# Nanobody design against methylglyoxal synthase

The target was methylglyoxal synthase from Alphaproteobacteria.

Target sequence: MSITLALVAHDRMKPALAEWAARHAAQLAPHRVVATATTGGVLRERNPHLAIRTVKSGPLGGDQQIGGMIAEGEIQALIFFPDPLAPQAHDVDVKALLRIALVYDVPCAFSPATADLLVAGGLLKG

Starting nanobody, numbered sequentially along the chain: DVQLQESGGGLVQAGGSLRLSCAASGSLSSFDIVGWWRQAPGKEREFVARIDRSGSTYLADSVKGRFTISIDSAENTLALQMNRLKPEDTAVYYCFAFGRNLYWGQGTQVTVSS

Predicted structure:
């Protein structure tokens, strides 16, 4: 069964997210990806075959749009690679996104290792 | 609500070809992806192929080189050209369209005899 995944990363982690998506390209192919505008750009460059829909950039409310999509039941998994070594001016938006994902029990991964385990666990199986 | 209807299934000998079509009541170009899944008896659904809004295609390894997916925008139909069919391609083939919502067709049976 096809699902919608939200893929988001802080700037330094965007290449890692794009590489993760590339490693799982075959399994991601039947699924829809939602990303913030800047994350989506990096993903498309490395993964031209992924079906990616973008929302606004993080500073322009993209994380809030994804949170709204979670609340509406549109998103079945959140893959979010934060930068743990740099403070973020928008940390409140990150916290809000994580909170709403927990409220609706959306599977989340915050690192490539956890994201790999979600895939191994059958997240992307039909 | 979008309705999808498959056609073109049937019985074919191994090595043969079939062309499946999927007609939609709404514009296929409005979806993020459209494509095909299949289900053999007693098995889980298996992804076959999809095409996105930009026209980029992706096919499962099991059908790559043998199947081709396309959209006719003028006719608003999705097609799956299946060549060099094998008995393991025997399944019910389902058309899907995925945007904000996911829509499925009723399925069409493809049977490949040896």
């Amino acid at each position: 069964m096809s699902i919608t995944l939200a893929l988001v990363a802080h700037d330094r982690m965007k290449p890692a997210l794009a590489e993760w998506a590339a490693r799982h390209a075959a399994q991601l192919a039947p699924h829809r990806v939602v990303a913030t505008a800047t994350t989506g750009g990096v993903l498309r460059e490395r993964n031209p075959h992924l079906a990616i829909r973008t929302v606004k950039s993080g500073p322009l409310g993209g994380d809030q749009q994804i949170g709204g999509m979670i609340a509406e039941g549109e998103i079945q998994a959140l893959i979010f690679f934060p930068d743990p070594l740099a403070p973020q001016a928008h940390d409140v938006d990150v916290k809000a996104l994580l909170r709403i994902a927990l409220v609706y029990d959306v599977p989340c991964a915050f690192s490539p290792a956890t994201a790999d385990l979600l895939v191994a666990g059958g997240l992307l199986k039909g | 609500d979008v309705q999808l209807q498959e056609s073109g299934g049937g019985l074919v000998q191994a090595g043969g070809s079939l062309r499946l079509s999927c007609a939609a009541s709404g514009s296929l170009s409005s979806f993020d992806i459209v494509g095909w899944w299949r289900q053999a008896p007693g098995k889980e659904r298996e992804f076959v192929a999809r095409i996105d809004r930009s026209g980029s295609t992706y096919l499962a390894d099991s059908v790559k080189g043998r199947f081709t997916i396309s959209i006719d925008s003028a006719e608003n139909t999705l097609a799956l050209q299946m060549n060099r069919l094998k008995p393991e391609d025997t399944a019910v083939y389902y058309c899907f369209a995925f945007g904000r919502n996911l829509y499925w067709g009723q399925g069409t049976q493809v049977t490949v005899s040896s």

All structures and binding effects here were computed rather than measured, and only experiments could confirm them.

## The CDR loops and the target surface around Arg32

The first candidate carried the binder swap p.Arg100Leu and was predicted to bind worse than the starting design, which remained the reference, meaning the best design so far. In CDR3, Arg100 had only grazed target Arg32, Glu72 and Glu74, while leucine brushed target Arg32 and Arg53. Losing a positive charge near two glutamates was a plausible cause.

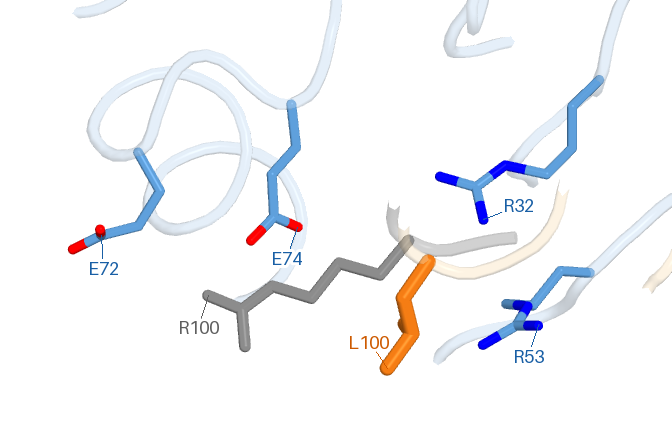
The swap p.Arg100Leu, with the old side chain in gray, the new one in orange, and target Arg32, Arg53, Glu72 and Glu74 in blue. These views use one predicted model apiece and draw its polar contacts as dashes; a bond that most other predictions lack is treated as absent in the text.

Combining p.Arg50Phe in CDR2 with p.Gly99Asp in CDR3 was predicted to be very harmful. Binder Arg50 had hydrogen-bonded to the backbone of target Ala29 and His49, and the Gly99 backbone to target Arg32. A phenyl ring cannot donate arginine's hydrogen bonds, but the candidate could not be placed reliably and neither swap could be singled out.

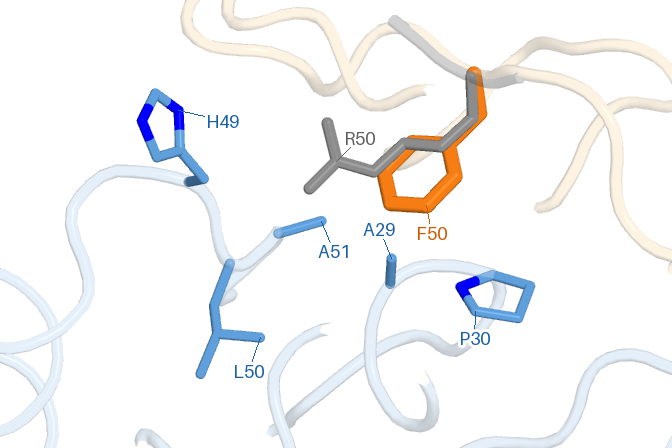
The swap p.Arg50Phe, overlaid on the reference pose near target Ala29, Pro30 and His49.

With p.Ile33Thr in CDR1 and p.Phe96Trp in CDR3, the nanobody was expected to be a much weaker binder. Ile33 had rested against target His31, and Phe96 had skimmed target Ser2 and Pro30. The new binding position was uncertain, leaving lost hydrophobic surface and added ring bulk as possible explanations.

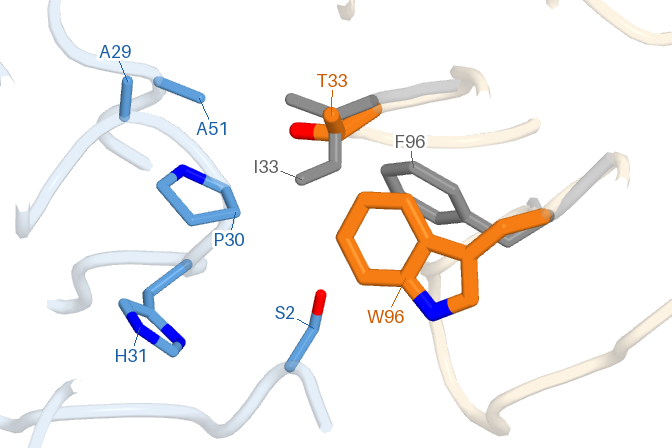
The swaps p.Ile33Thr and p.Phe96Trp, laid onto the reference pose with target Ser2, Pro30 and His31.

The CDR2 swap p.Thr57Ile was predicted to be harmless but no improvement, and was not kept. Threonine had no lasting target contact, and isoleucine only just reached target His49. Elsewhere, binder Arg100 gained salt bridges to target Glu72 and Glu74, without a net predicted benefit.

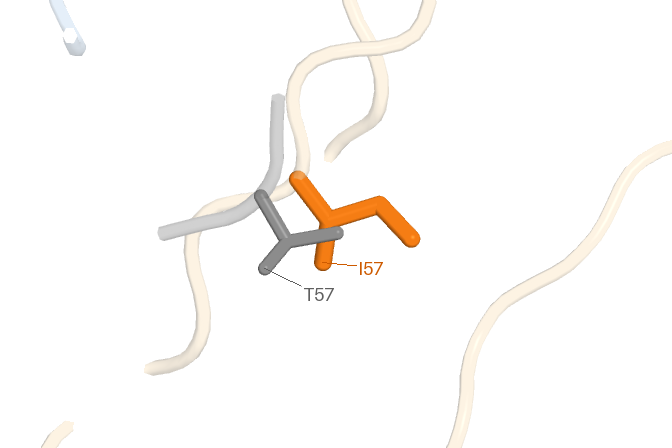
The swap p.Thr57Ile, with no target residue near enough to be drawn.

## The target's N-terminus and neighbouring loops

A candidate pairing p.Val34Ala in CDR1 with p.Leu102Met in CDR3 was predicted to bind better and became the reference. Neither residue at binder position 34 made steady target contact, and position 102 traded packing against target Met1 for a faint contact with Ser2. Elsewhere, binder Trp37 and Phe96 gained packing against target Ser2, and binder Asp32 against target Arg53, while binder Tyr58 lost its packing with target Ala26. The benefit may have been indirect, and could not be assigned to either swap.

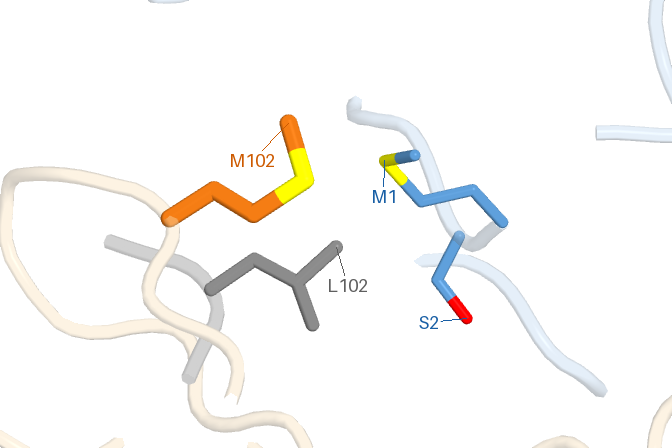
The swap p.Leu102Met beside target Met1 and Ser2.

Together, p.Asp32Glu, p.Phe98Arg and p.Arg100Ser were predicted to be very harmful. In CDR1, Asp32 had formed salt bridges with target Arg32 and Arg53, while Phe98 in CDR3 had lain against target Ser2, Ile3 and Arg32. Binder Arg100 had made only marginal contacts. No dependable arrangement emerged, though an arginine at position 98 might have been repelled by target Arg32.

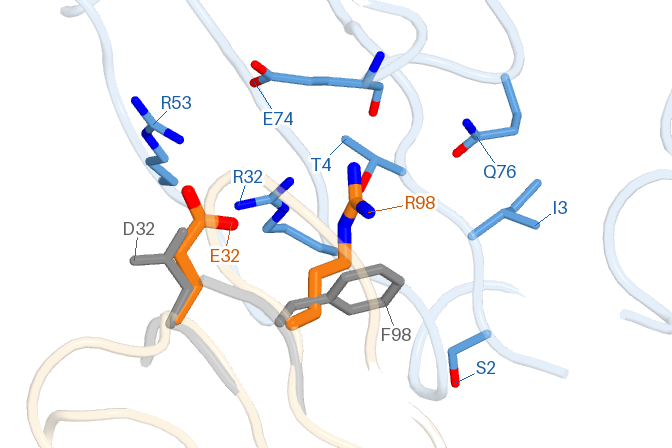
The swaps p.Phe98Arg and p.Asp32Glu, overlaid on the reference pose with target Ser2, Ile3, Arg32 and Arg53.

The candidate with p.Arg50Leu and p.Met102Leu was predicted to bind far worse. Its placement was unresolved, but leucine's side chain could not have replaced the hydrogen bonds from binder Arg50 to target Ala29 and His49. That seemed the likelier problem, since Met102 had merely grazed target Ser2 and was returning to its starting identity.

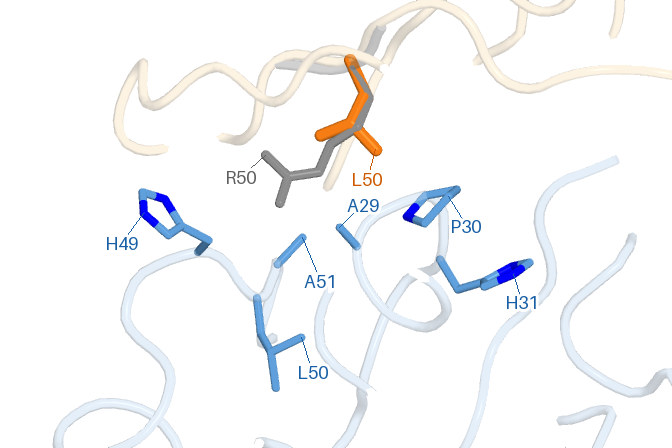
The swap p.Arg50Leu, superimposed on the reference pose near target Ala29, Pro30 and His49.

On its own, p.Phe96Tyr was predicted to be helpful, and it was carried forward into a new reference. The ring still lay against target Ser2 and now also hydrogen-bonded to the backbone of target Pro30. Tyrosine adds only a hydroxyl, which probably supplied a polar partner while preserving the ring's fit. Binder Ile33 and Tyr94 also gained packing against target Ala51 and Met1, respectively, and binder Arg45 gained a hydrogen bond to the backbone of target Gly126.

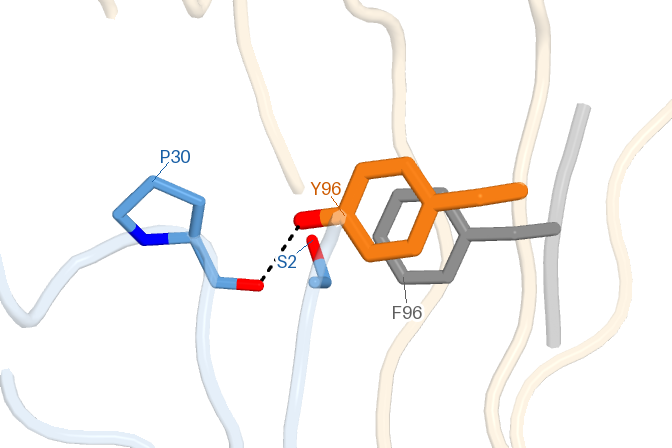
The swap p.Phe96Tyr with target Ser2 and Pro30.

Introducing p.Tyr58Asn and p.Phe98Ile gave what was expected to be a much weaker binder. In CDR2, Tyr58 had covered target Ala26, Ala29 and His49, while Phe98 had covered target Ser2, Ile3 and Arg32. Removing both rings may have cost too much packing, although the modelled complex was too uncertain to show this.

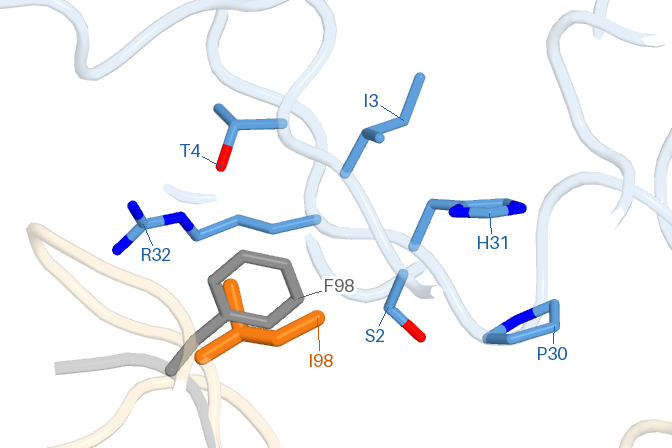
The swap p.Phe98Ile, laid onto the reference pose with target Ser2, Ile3 and Arg32.

## The target's charged patch at Arg32, Arg53 and Glu74

The single swap p.Arg100Ile was predicted to be harmful. In this reference, Arg100 had formed salt bridges with target Glu72 and Glu74, and isoleucine retained only the backbone hydrogen bond to target Arg32. The contacts of binder Arg45 with target Gly126 and binder Tyr94 with target Met1 also disappeared. Like the earlier leucine, this suggested that a hydrophobic side chain was a poor substitute for the charge.

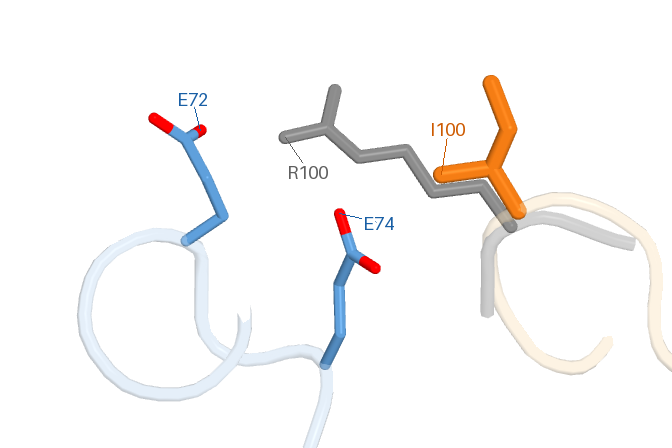
The swap p.Arg100Ile near target Glu72 and Glu74.

A candidate carrying only p.Asp32Trp was predicted to bind far worse. The aspartate had paired with target Arg32 and Arg53, whereas the tryptophan variant found no convincing position on the target. A large neutral ring presumably suited those two positive side chains much less than a compact acid did.

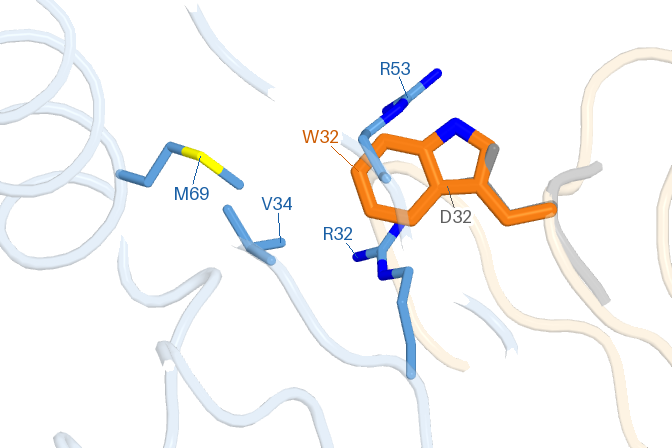
The swap p.Asp32Trp, overlaid on the reference pose with target Arg32, Val34, Arg53 and Met69.

With p.Asn101Arg in CDR3, the nanobody was predicted to bind about as well as before, and the reference stood. Asparagine had lightly touched target Gly73 and Glu74, and arginine made similarly slight contact with target Arg32. The position appeared peripheral enough to tolerate the added charge.

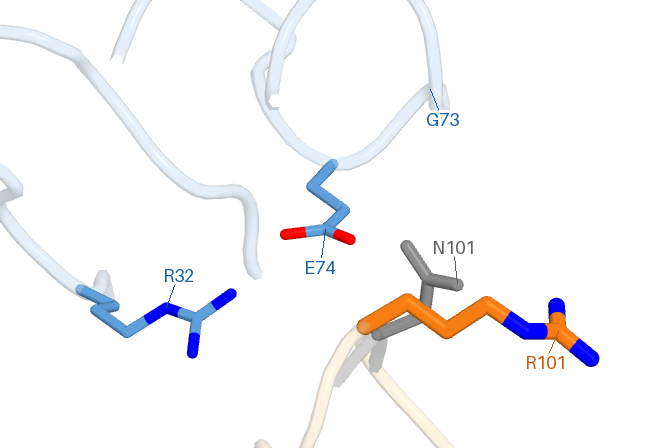
The swap p.Asn101Arg near target Arg32, Gly73 and Glu74.

## CDR3 and the adjoining CDR1 and CDR2 contacts

The combination of p.Arg50Ile, p.Phe98Ser and p.Gly99Tyr was predicted to be very harmful. It removed the arginine that bonded to target Ala29 and His49, shrank the side chain lying against target Ser2, Ile3 and Arg32, and added a ring where glycine had approached target Arg32. Without a trustworthy structure, any of these could have been responsible.

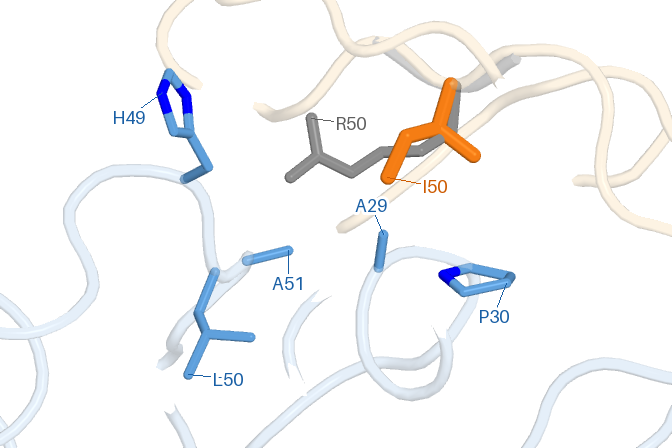
The swap p.Arg50Ile, superimposed on the reference pose near target Ala29, Pro30 and His49.

Next came p.Asp32Glu, p.Tyr96Trp and p.Arg100Lys, a candidate expected to be a far weaker binder. Its contacts could not be established. The charges facing the target's arginines and glutamates were preserved, but their reach changed, and the tyrosine hydroxyl near target Pro30 was gone. Retaining charge and aromatic character was apparently not sufficient.

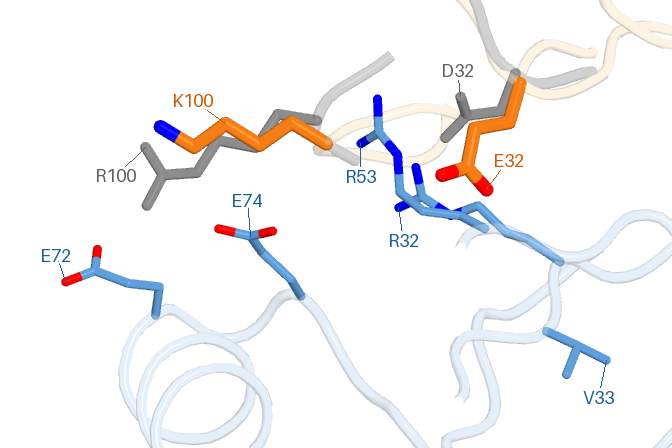
The swaps p.Arg100Lys and p.Asp32Glu, laid onto the reference pose with target Arg32, Arg53, Glu72 and Glu74.

A nanobody bearing p.Phe98Arg and p.Arg100Lys was predicted to bind much worse. No clear binding mode emerged. Arginine replaced a hydrophobic ring beside positively charged target Arg32, and lysine may not have reproduced the salt bridges to target Glu72 and Glu74, but neither swap was tested alone.

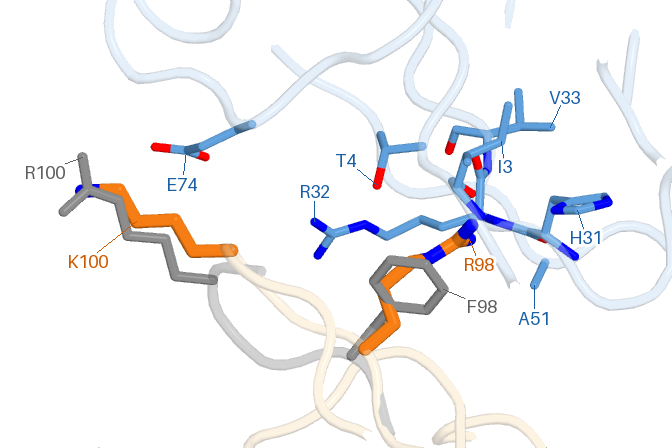
The swaps p.Phe98Arg and p.Arg100Lys, overlaid on the reference pose with target Ile3, Arg32 and Glu74.

Taken together, p.Phe98Leu, p.Asn101Arg and p.Met102Leu were predicted to be helpful, and all three entered the reference. Leu98 preserved the packing against target Ser2, Ile3 and Arg32, suggesting that an aromatic ring was not required. Arg101 had no persistent target contact, Leu102 kept target Ser2 but lost Met1, and binder Arg100 lost its backbone hydrogen bond to target Arg32. These contacts did not explain the gain.

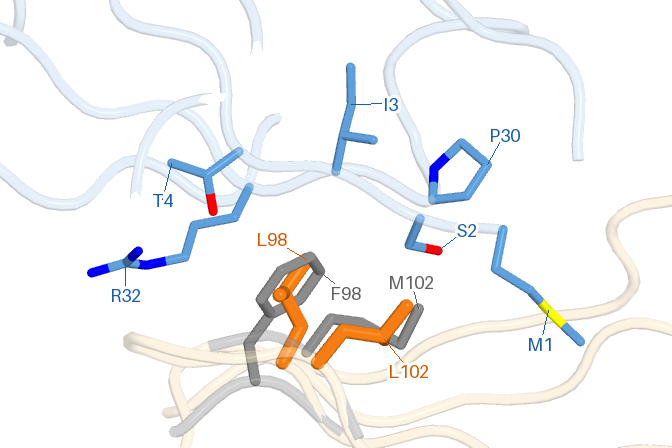
The swaps p.Phe98Leu and p.Met102Leu with target Met1, Ser2, Ile3 and Arg32.

The pair p.Gly99Glu and p.Arg100Met yielded a candidate predicted to bind far worse. Glu99 kept the backbone hydrogen bond to target Arg32, and Met100 still lay against target Glu74, but the salt bridge was gone. Binder Ile33 also lost packing with target His31, and Leu98 with target Ile3. Making the loop more negative near the target's glutamates may have contributed, as may the loss of glycine's flexibility.

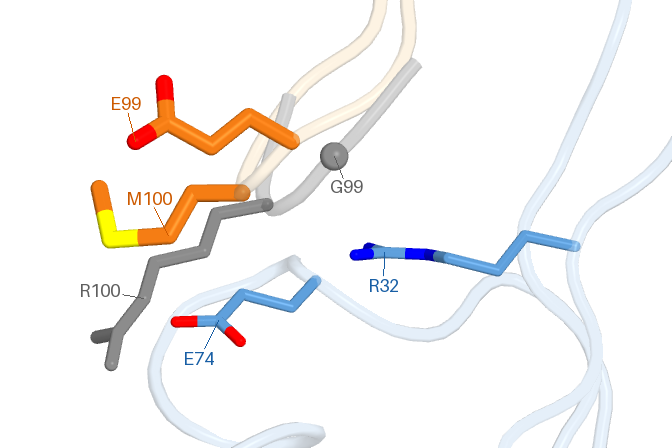
The swaps p.Arg100Met and p.Gly99Glu beside target Arg32 and Glu74.

Applying p.Ile33Trp with p.Leu98Ser was predicted to be very harmful. Ile33 had nestled against target His31, Arg32 and Ala51, and Leu98 against target Ser2, Ile3 and Arg32. The candidate could not be positioned with confidence, so crowding by tryptophan and lost packing with serine remained conjectures.

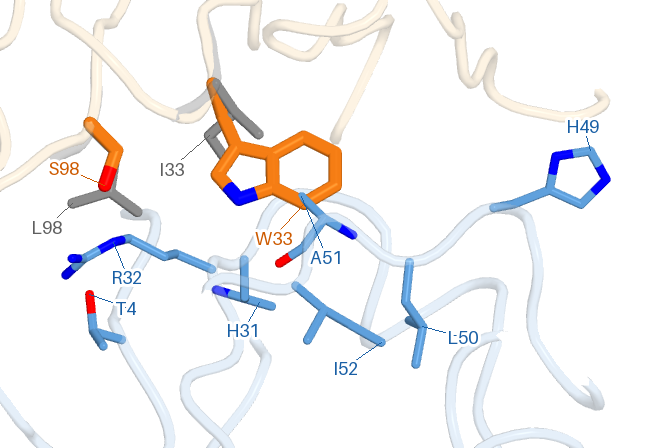
The swaps p.Ile33Trp and p.Leu98Ser, laid onto the reference pose with target His31, Arg32 and Ala51.

## The whole interface

The best design overall carried p.Val34Ala, p.Phe96Tyr, p.Phe98Leu and p.Asn101Arg, with position 102 back at leucine. It was predicted to bind far better than the start, and its interface was modelled with confidence.

Final sequence: DVQLQESGGGLVQAGGSLRLSCAASGSLSSFDIAGWWRQAPGKEREFVARIDRSGSTYLADSVKGRFTISIDSAENTLALQMNRLKPEDTAVYYCYALGRRLYWGQGTQVTVSS

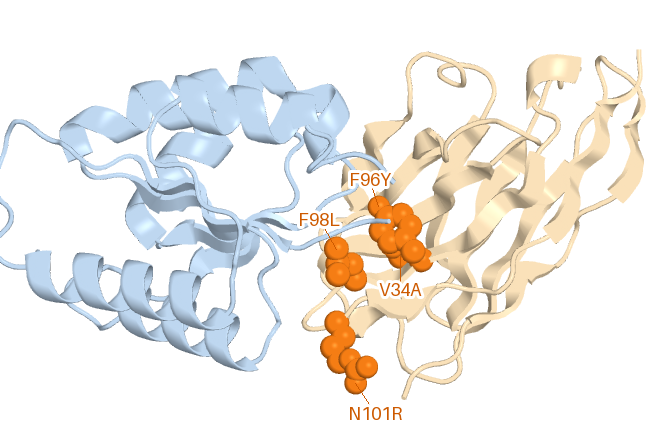
The final complex, with the target in pale blue, the binder in pale orange and the side chains that differ from the start as orange spheres.

The predictions favored a binder with complementary charges: a short acid at position 32 for target Arg32 and Arg53, and arginine at 100 for target Glu74. They also favored side chains that could hydrogen-bond to the target's backbone, namely arginine at 50 for Ala29 and His49, and tyrosine at 96 for Pro30.

For packing, the favored design placed medium-sized hydrophobic residues at 33 and 98, kept glycine at 99, and laid Tyr58 across target Ala26, Ala29 and His49. Its framework contributed too, with Trp37, Arg45, Tyr94 and Trp104 around target Met1 and Phe47 against target Ala29 and Pro30, although none of these was varied. Binder Arg53 sat close to target Arg53, a possible repulsion that went untested.

The predictions argued most directly against a hydrophobic replacement for binder Arg100 and against tryptophan at 32. On the less certain evidence of combined swaps, they also disfavored hydrophobic residues at 50, polar or charged ones at 98, tryptophan at 33 or 96, and larger residues at 99. Binder positions 57 and 101 tolerated the swaps tried and appeared to leave more freedom.